Interviewer: Which residue stands out at this site on Protein C10 from Bemisia tabaci?

Designer: A helical leucine, surrounded by loop and framework side chains of the starting nanobody. The structures here are computed, and every change in binding is judged from those predictions rather than at the bench.

Interviewer: The target sequence is: MGDSSTFDVETAKAALMDILEAFEKHEQAPKLEQAKKNCGNDMLKTMQYVFPILVQIQMDVIKKYGFSDDRKGIVQFTQEIKVLEQEDETIMNLHGQIRSYFMPPINITNEALL

The starting nanobody is: QVQLVETGGGSVQAGDSLTLSCAASERTFSTVFMGWYRQVPGKEREPVAALIVELGLTNYADSVEGRFTISRDNAKNTMYLRMSSLKPEDTAVYYCAALLEDGSGTITRYWGQGTQVTVSS

Folding the sequences together gives this model.
Amino acid sequence: MGDSSTFDVETAKAALMDILEAFEKHEQAPKLEQAKKNCGNDMLKTMQYVFPILVQIQMDVIKKYGFSDDRKGIVQFTQEIKVLEQEDETIMNLHGQIRSYFMPPINITNEALL
Amino acid sequence: QVQLVETGGGSVQAGDSLTLSCAASERTFSTVFMGWYRQVPGKEREPVAALIVELGLTNYADSVEGRFTISRDNAKNTMYLRMSSLKPEDTAVYYCAALLEDGSGTITRYWGQGTQVTVSS
């Protein structure tokens, strides 16, 4: 009734898809790819060296959706997504894909090397 | 000189709950990331749970999802891992880890000493 200007489900899906596309196509995507390669499955290195690049790309995208392009804007965007993902499975899936850039798969690889 | 101190380990029966705590000694650094890892003898240390502090985002290993919960005290110096429905396979040394950002923007990795968790069938 008074919420037509709020960040809604369809806009949130578009924003999340734009972020995932930007991880591949942003001007910093080659730097992101090199950092991921250097860090491998090491989650702490990933957070130290990959995470800042991911955040910068996200800030560039979310400003198109009315969020400030700083740390405050990222926090506000993430809080909006966390509310919506509890009621929309597509948002939950898309947000999960973004999270996977920070958390390499855990259960599969160690046995293969020994 | 940042120190991470783990507490709460011990021996329990399958199906029991335990809560691990991790406290950081320094308050002047910004905490970027906190997480829990575990290590079984003869295997590499593996991530269990992670918290990206600024975003309030959590992630879990598939083997513990739904059973373990990572959380942080509002005072921002203590992280917890609530472990419920424990299985013998959860037996390991549990380490907390943190990434702290100093005033110059440098991010440094810190490890705790580890605390033993033993789950008997």

How is the interface arranged?

Designer: Numbering each chain sequentially, that leucine is the target's L44, in a greasy patch with M43 and M47. The binder covers the patch with CDR1, CDR3 and framework residues. Its CDR2 reaches toward the target's F51 and F102, near the positively charged R71, K82 and R99.

Interviewer: With the start as incumbent, would F33L with G56K be a predicted gain or loss for binding?

Designer: A large loss, with no reliable bound structure. The binder's F33, in CDR1, covers the target's M43, L44 and M47, and leucine offers less surface. Lysine at 56 also puts a positive charge where the backbone hydrogen-bonds to the target's K82. Either edit could be responsible.

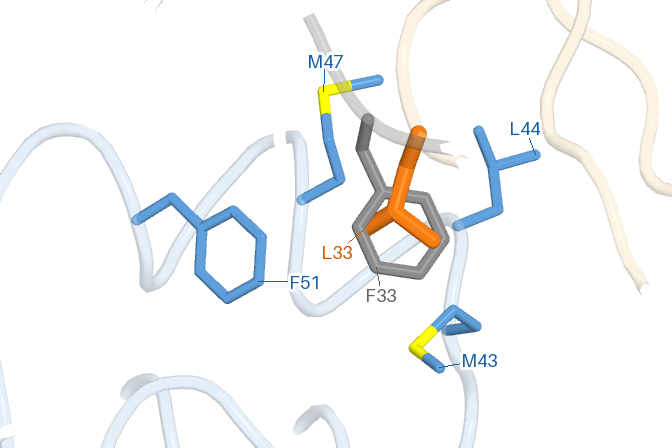
F33L beside the target's M43, L44, M47 and F51, with the old side chain gray, the new one orange and target residues blue. In every panel, a dashed line is a polar contact in that particular model; the text follows the consensus of the predictions, so the two can differ.

Interviewer: Does I52V with L99N impair predicted binding?

Designer: Yes, severely, and the placement becomes uncertain. The binder's I52, in CDR2, nestles against the target's M47, F51 and F102, while L99, in CDR3, meets the target's L44, M47 and Q48. Shortening one and making the other polar probably weakens both hydrophobic contacts.

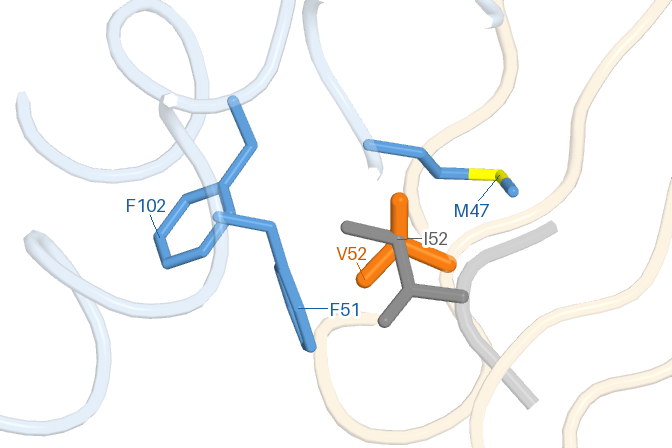
I52V with the target's M47, F51 and F102.

Interviewer: How does the variant with I107Q and R109M stack up against the incumbent?

Designer: Far behind in predicted binding, without a dependable pose. In CDR3, the I107 backbone hydrogen-bonds to the target's Q48, and R109 lies against its L44. Glutamine keeps the backbone atoms but might shift the loop, while methionine gives up arginine's charged tip.

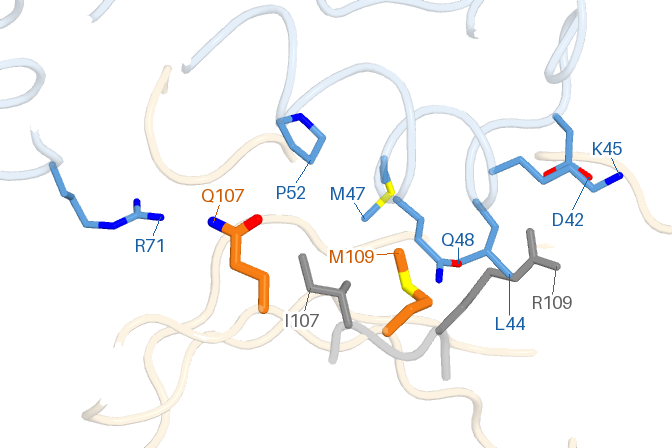
I107Q and R109M near the target's L44, K45 and Q48.

Interviewer: Is V32I with G56E neutral for modelled binding?

Designer: No, it's beneficial, and this variant becomes the incumbent. In CDR1, V32 grazes the target's F51, while I32 makes no consistent contact. E56 keeps the backbone hydrogen bond to the target's K82. A negative charge near that lysine may help, though no salt bridge appears and the edits aren't separated.

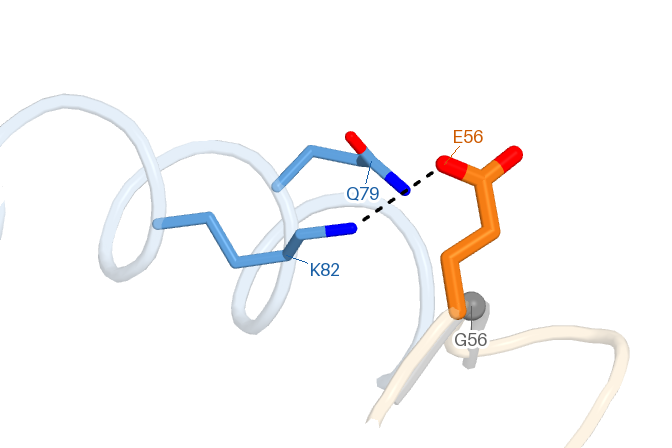
G56E with the target's Q79 and K82.

Interviewer: Would L55K with I107L be expected to bring a gain or a loss?

Designer: A heavy loss, with no trustworthy complex. The binder's L55, in CDR2, sits among the target's F51, I74, V75 and T78, where burying a charge should be costly. That looks more disruptive than exchanging isoleucine for leucine beside the target's Q48.

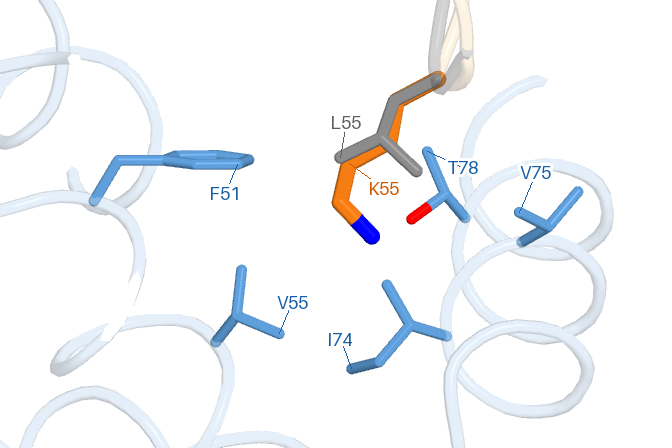
L55K with the target's F51, I74, V75 and T78.

Interviewer: Does E56G with L57I hurt binding in the model?

Designer: Yes, binding is impaired. Glycine keeps the backbone bond to the target's K82 but removes the nearby negative charge. I57 retains leucine's contacts with the target's T78, R99 and F102 but loses K82. Both edits reduce what faces that lysine, which may explain the decline.

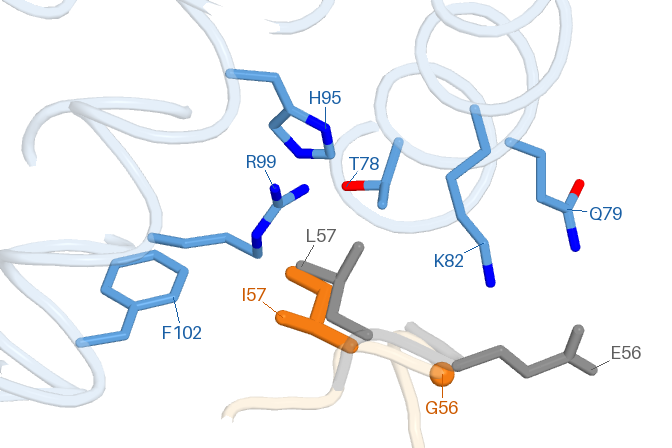
E56G and L57I near the target's T78, K82, R99 and F102.

Interviewer: Where does F33V with L57Q stand against the incumbent?

Designer: Far behind, by prediction, and it finds no convincing position on the target. Valine has much less reach than the ring covering the target's L44 patch. Glutamine puts a polar amide where the binder's L57 meets the target's F102. Both plausibly cost hydrophobic contact.

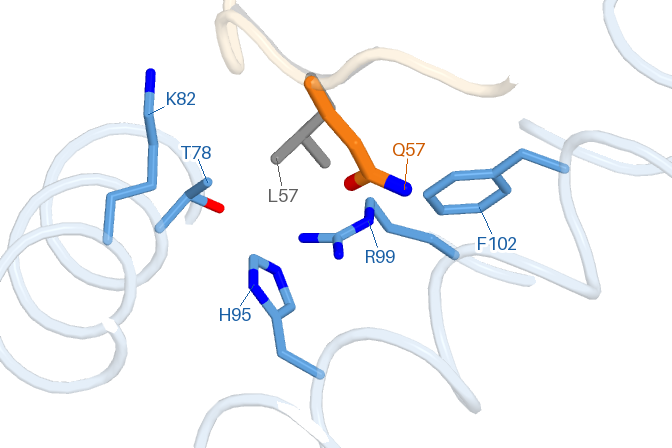
L57Q with the target's T78, K82, R99 and F102.

Interviewer: Is A97L with R109Y predicted to be neutral?

Designer: No, it's strongly detrimental, leaving the binding geometry unresolved. Both CDR3 residues touch the target's L44, and in this incumbent R109 also forms a salt bridge with the target's D42. Tyrosine cannot supply that charge, and leucine may crowd a space that fits alanine.

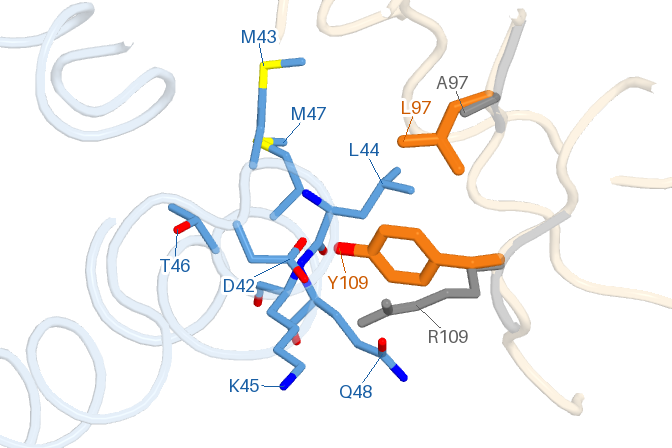
A97L and R109Y near the target's D42, L44 and Q48.

Interviewer: Would E56D with L99W be a gain or a loss in computed binding?

Designer: A large loss, and no pose is credible. Aspartate keeps the charge near the target's K82, on a shorter arm. Tryptophan is much bulkier than the leucine fitted against the target's L44, M47 and Q48, so crowding is a reasonable but unproven explanation.

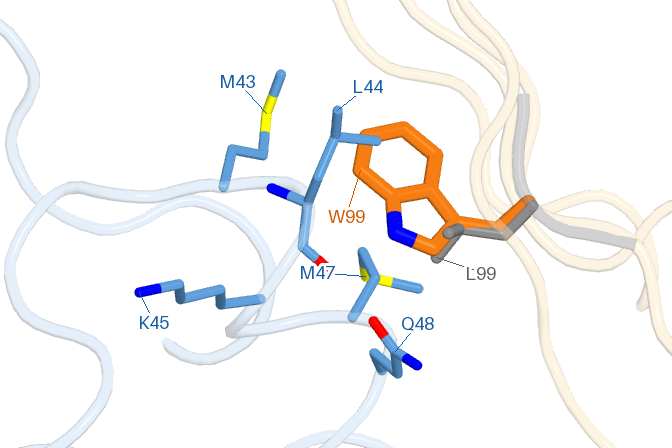
L99W with the target's L44, M47 and Q48.

Interviewer: Is I32L with A50D expected to impair binding?

Designer: Yes, badly, and the model cannot settle on a complex. The binder's I32 has no regular target contact here, but A50, in CDR2, touches the target's M43. I suspect the aspartate, since a charge pressed against methionine loses water without gaining a partner.

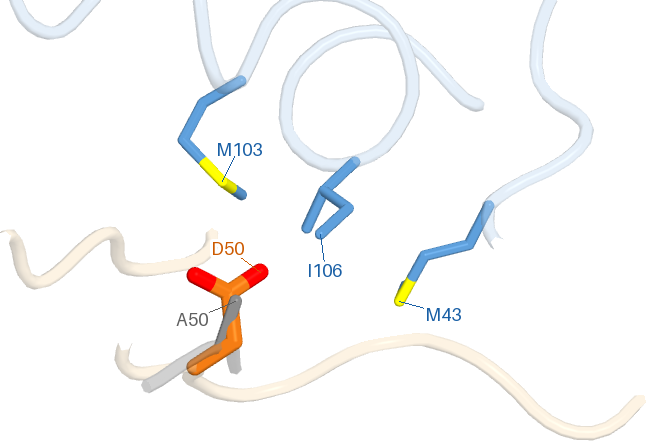
A50D with the target's M43, M103 and I106.

Interviewer: How does F33V with R109S compare with the incumbent?

Designer: Its predicted binding is far behind, with no reliable placement. Both edits shrink binder side chains that cover the target's L44, and serine cannot make the salt bridge to its D42. F33V again has a companion edit, so its own cost remains unknown.

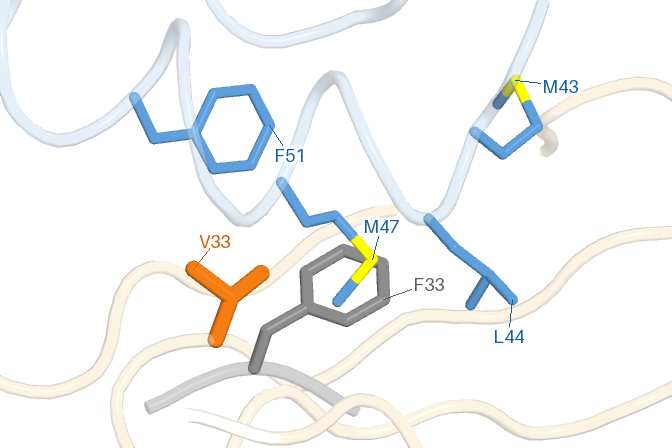
F33V with the target's M43, L44, M47 and F51.

Interviewer: Is E54Y with E56Y a neutral change in the predictions?

Designer: No, it's very detrimental, and the docking becomes doubtful. In CDR2, E54 forms a salt bridge with the target's R71 and touches its V75, while E56 lies by the target's K82. Bulky, uncharged rings probably suit this positive surface less than glutamates do.

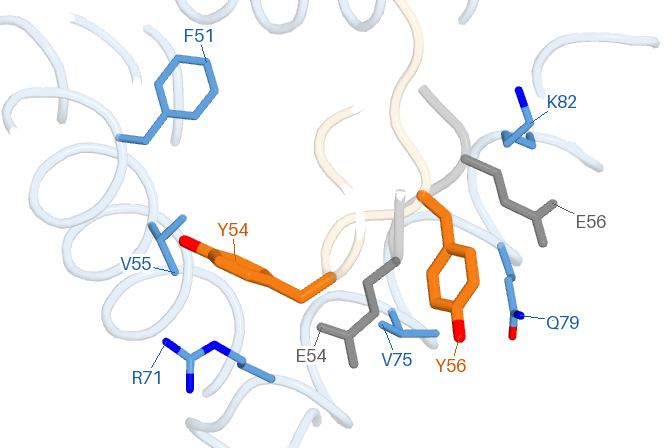
E54Y and E56Y near the target's R71, V75 and K82.

Interviewer: Would E56P with L57R be a modelled gain or loss?

Designer: A steep loss, with no clear bound arrangement. Proline restricts the backbone just where it bonds to the target's K82. Arginine at 57 brings a positive charge between the target's K82 and R99, so distortion and repulsion are both plausible.

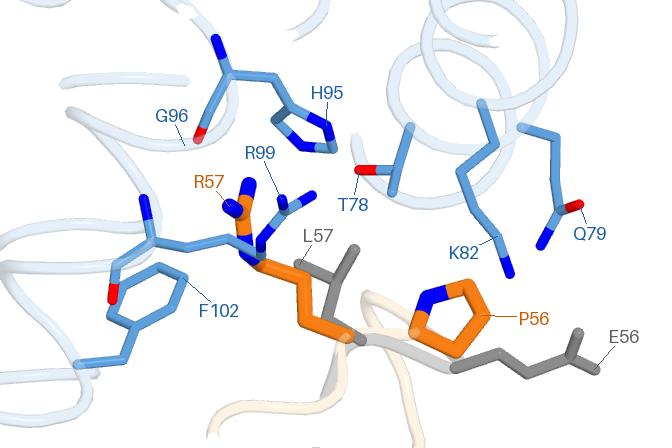
E56P and L57R near the target's K82, R99 and F102.

Interviewer: Does M34V with L57I impair predicted binding?

Designer: No, it improves binding, and both edits enter the incumbent. Position 34, in CDR1, has no lasting target contact either way. I57 keeps the target's R99 and F102, trading T78 and K82 for M103. The binder's N59 gains a hydrogen bond to the target's P104 backbone and contact with its I106. The binder's L55 leaves the target's F51, I74 and V75 for F102.

CDR2 seems to settle toward the target's loop. L57I fared worse alongside E56G, so its value may depend on context, or M34V may supply the gain.

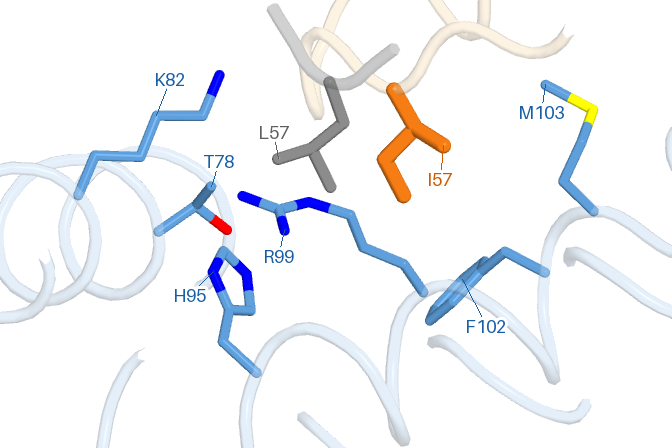
L57I with the target's R99, F102 and M103.

Interviewer: How does T31I with T108S stack up against that incumbent?

Designer: Far ahead in predicted binding, so it takes over. Residue 31, in CDR1, makes no steady contact before or after, and S108, in CDR3, only brushes the target's Q48. The binder's R109 gains contact with the target's K45 and Q48, while framework Y37 loses the target's L44. The edits may reposition the loops, but their own contacts don't explain so large a gain.

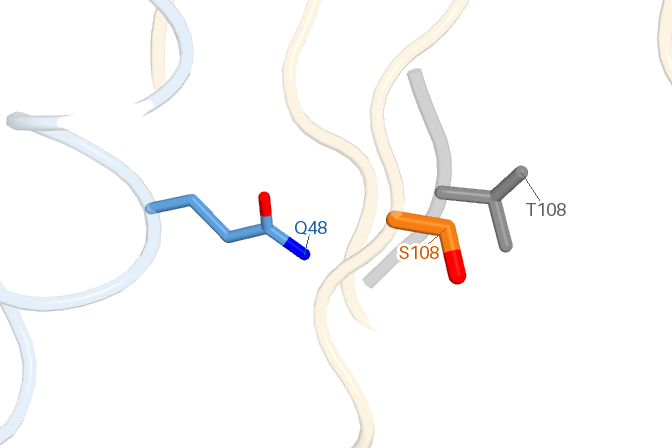
T108S with the target's Q48.

Interviewer: Is L99I with R109S neutral for computed binding?

Designer: No, it's detrimental. I99 keeps leucine's contacts with the target's L44, M47 and Q48. R109 lies along the target's L44, K45 and Q48 and hydrogen-bonds to Q48, whereas serine merely skims that glutamine. The binder's I107 also loses its backbone bond there. Losing arginine's reach is the likelier cause.

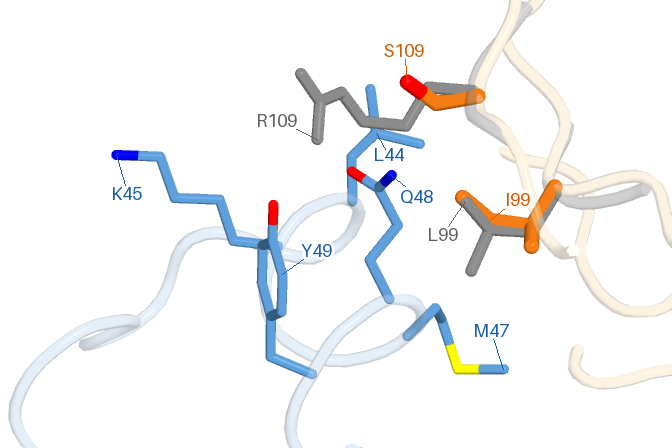
L99I and R109S near the target's L44, K45, M47 and Q48.

Interviewer: Would F33I with A97N be a predicted gain or loss?

Designer: A major loss, with no dependable structure for the complex. The binder's F33 now spans the target's M43, L44, M47 and M103, which isoleucine probably cannot match. Asparagine at 97 also sets a larger, polar group against the target's L44.

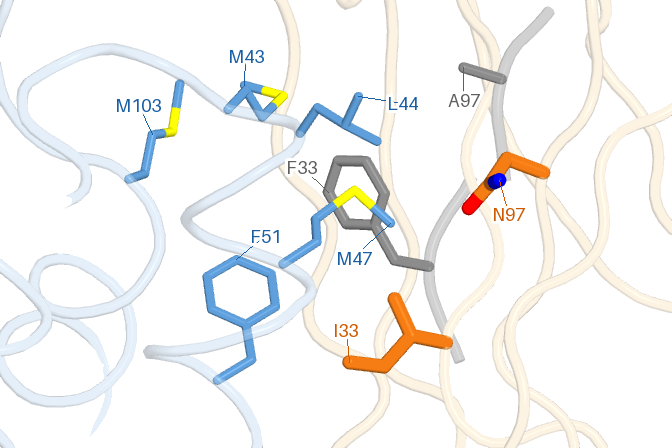
F33I and A97N near the target's M43, L44, M47 and M103.

Interviewer: Does L99I with I107L impair modelled binding?

Designer: No, binding stays about the same, and the incumbent remains. I99 again preserves its contacts. L107 keeps the backbone bond to the target's Q48 and adds contact with its Q48 and P52, without evident benefit. This tolerance points toward R109S and L55K as the harmful partners in the earlier pairings.

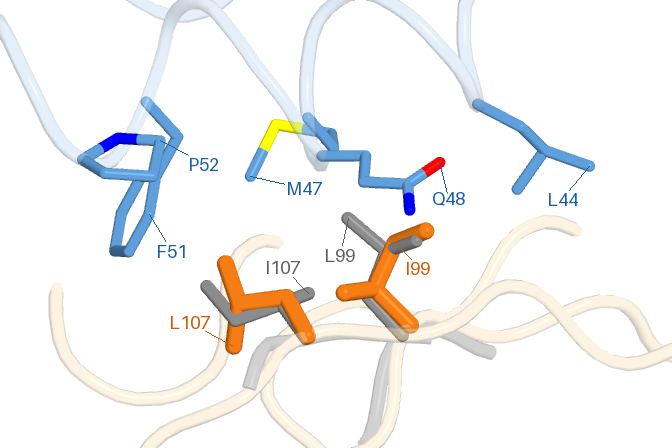
L99I and I107L near the target's L44, M47, Q48 and P52.

Interviewer: How does I57V with S108H compare with the incumbent?

Designer: Far behind in predicted binding. Valine keeps the target's R99 but loses F102 and M103, and H108 loses serine's light touch on the target's Q48. The binder's F33 and A50 also lose the target's M103, and I32 loses its F51, while the binder's L55 returns to the target's F51, V75 and T78. The binder seems to slip away from the target's loop, though either edit could drive that.

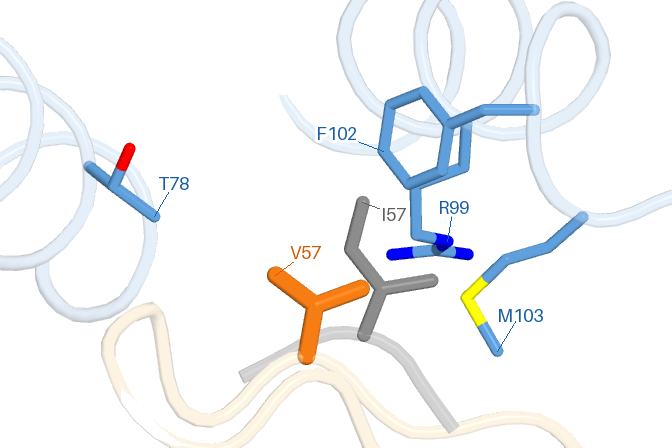
I57V with the target's T78, R99, F102 and M103.

Interviewer: Which design is best overall?

Designer: The one carrying T31I, V32I, M34V, G56E, L57I and T108S. Its interface is confidently modelled, and its predicted binding is far better than the start's.

Its sequence is: QVQLVETGGGSVQAGDSLTLSCAASERTFSIIFVGWYRQVPGKEREPVAALIVELEITNYADSVEGRFTISRDNAKNTMYLRMSSLKPEDTAVYYCAALLEDGSGTISRYWGQGTQVTVSS

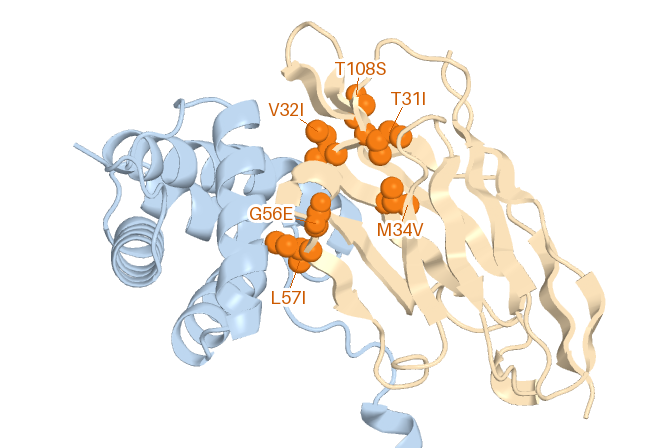
The final complex, with the target pale blue, the binder pale orange and side chains that differ from the start as orange spheres.

Interviewer: What does this target want from a binder?

Designer: The predictions favor close hydrophobic cover over the target's M43, L44 and M47: a phenylalanine ring at binder position 33, small alanines at 50 and 97, and leucine or isoleucine at 99. They favor aliphatic side chains at binder positions 52, 55 and 57 around the target's F102, with N59 hydrogen-bonding to the target's M103 and P104 backbone.

At the edges, they favor binder glutamates at 54 and 101 pairing with the target's R71, and another at 56 beside its K82. The target's Q48 is held by the binder's R109 and the backbone of 107.

With the caution that every edit came paired, the predictions argue against shrinking binder residues 33, 57 or 109, enlarging 97 or 99, burying polar groups in the greasy patches, and bringing positive charge toward the target's K82 and R99.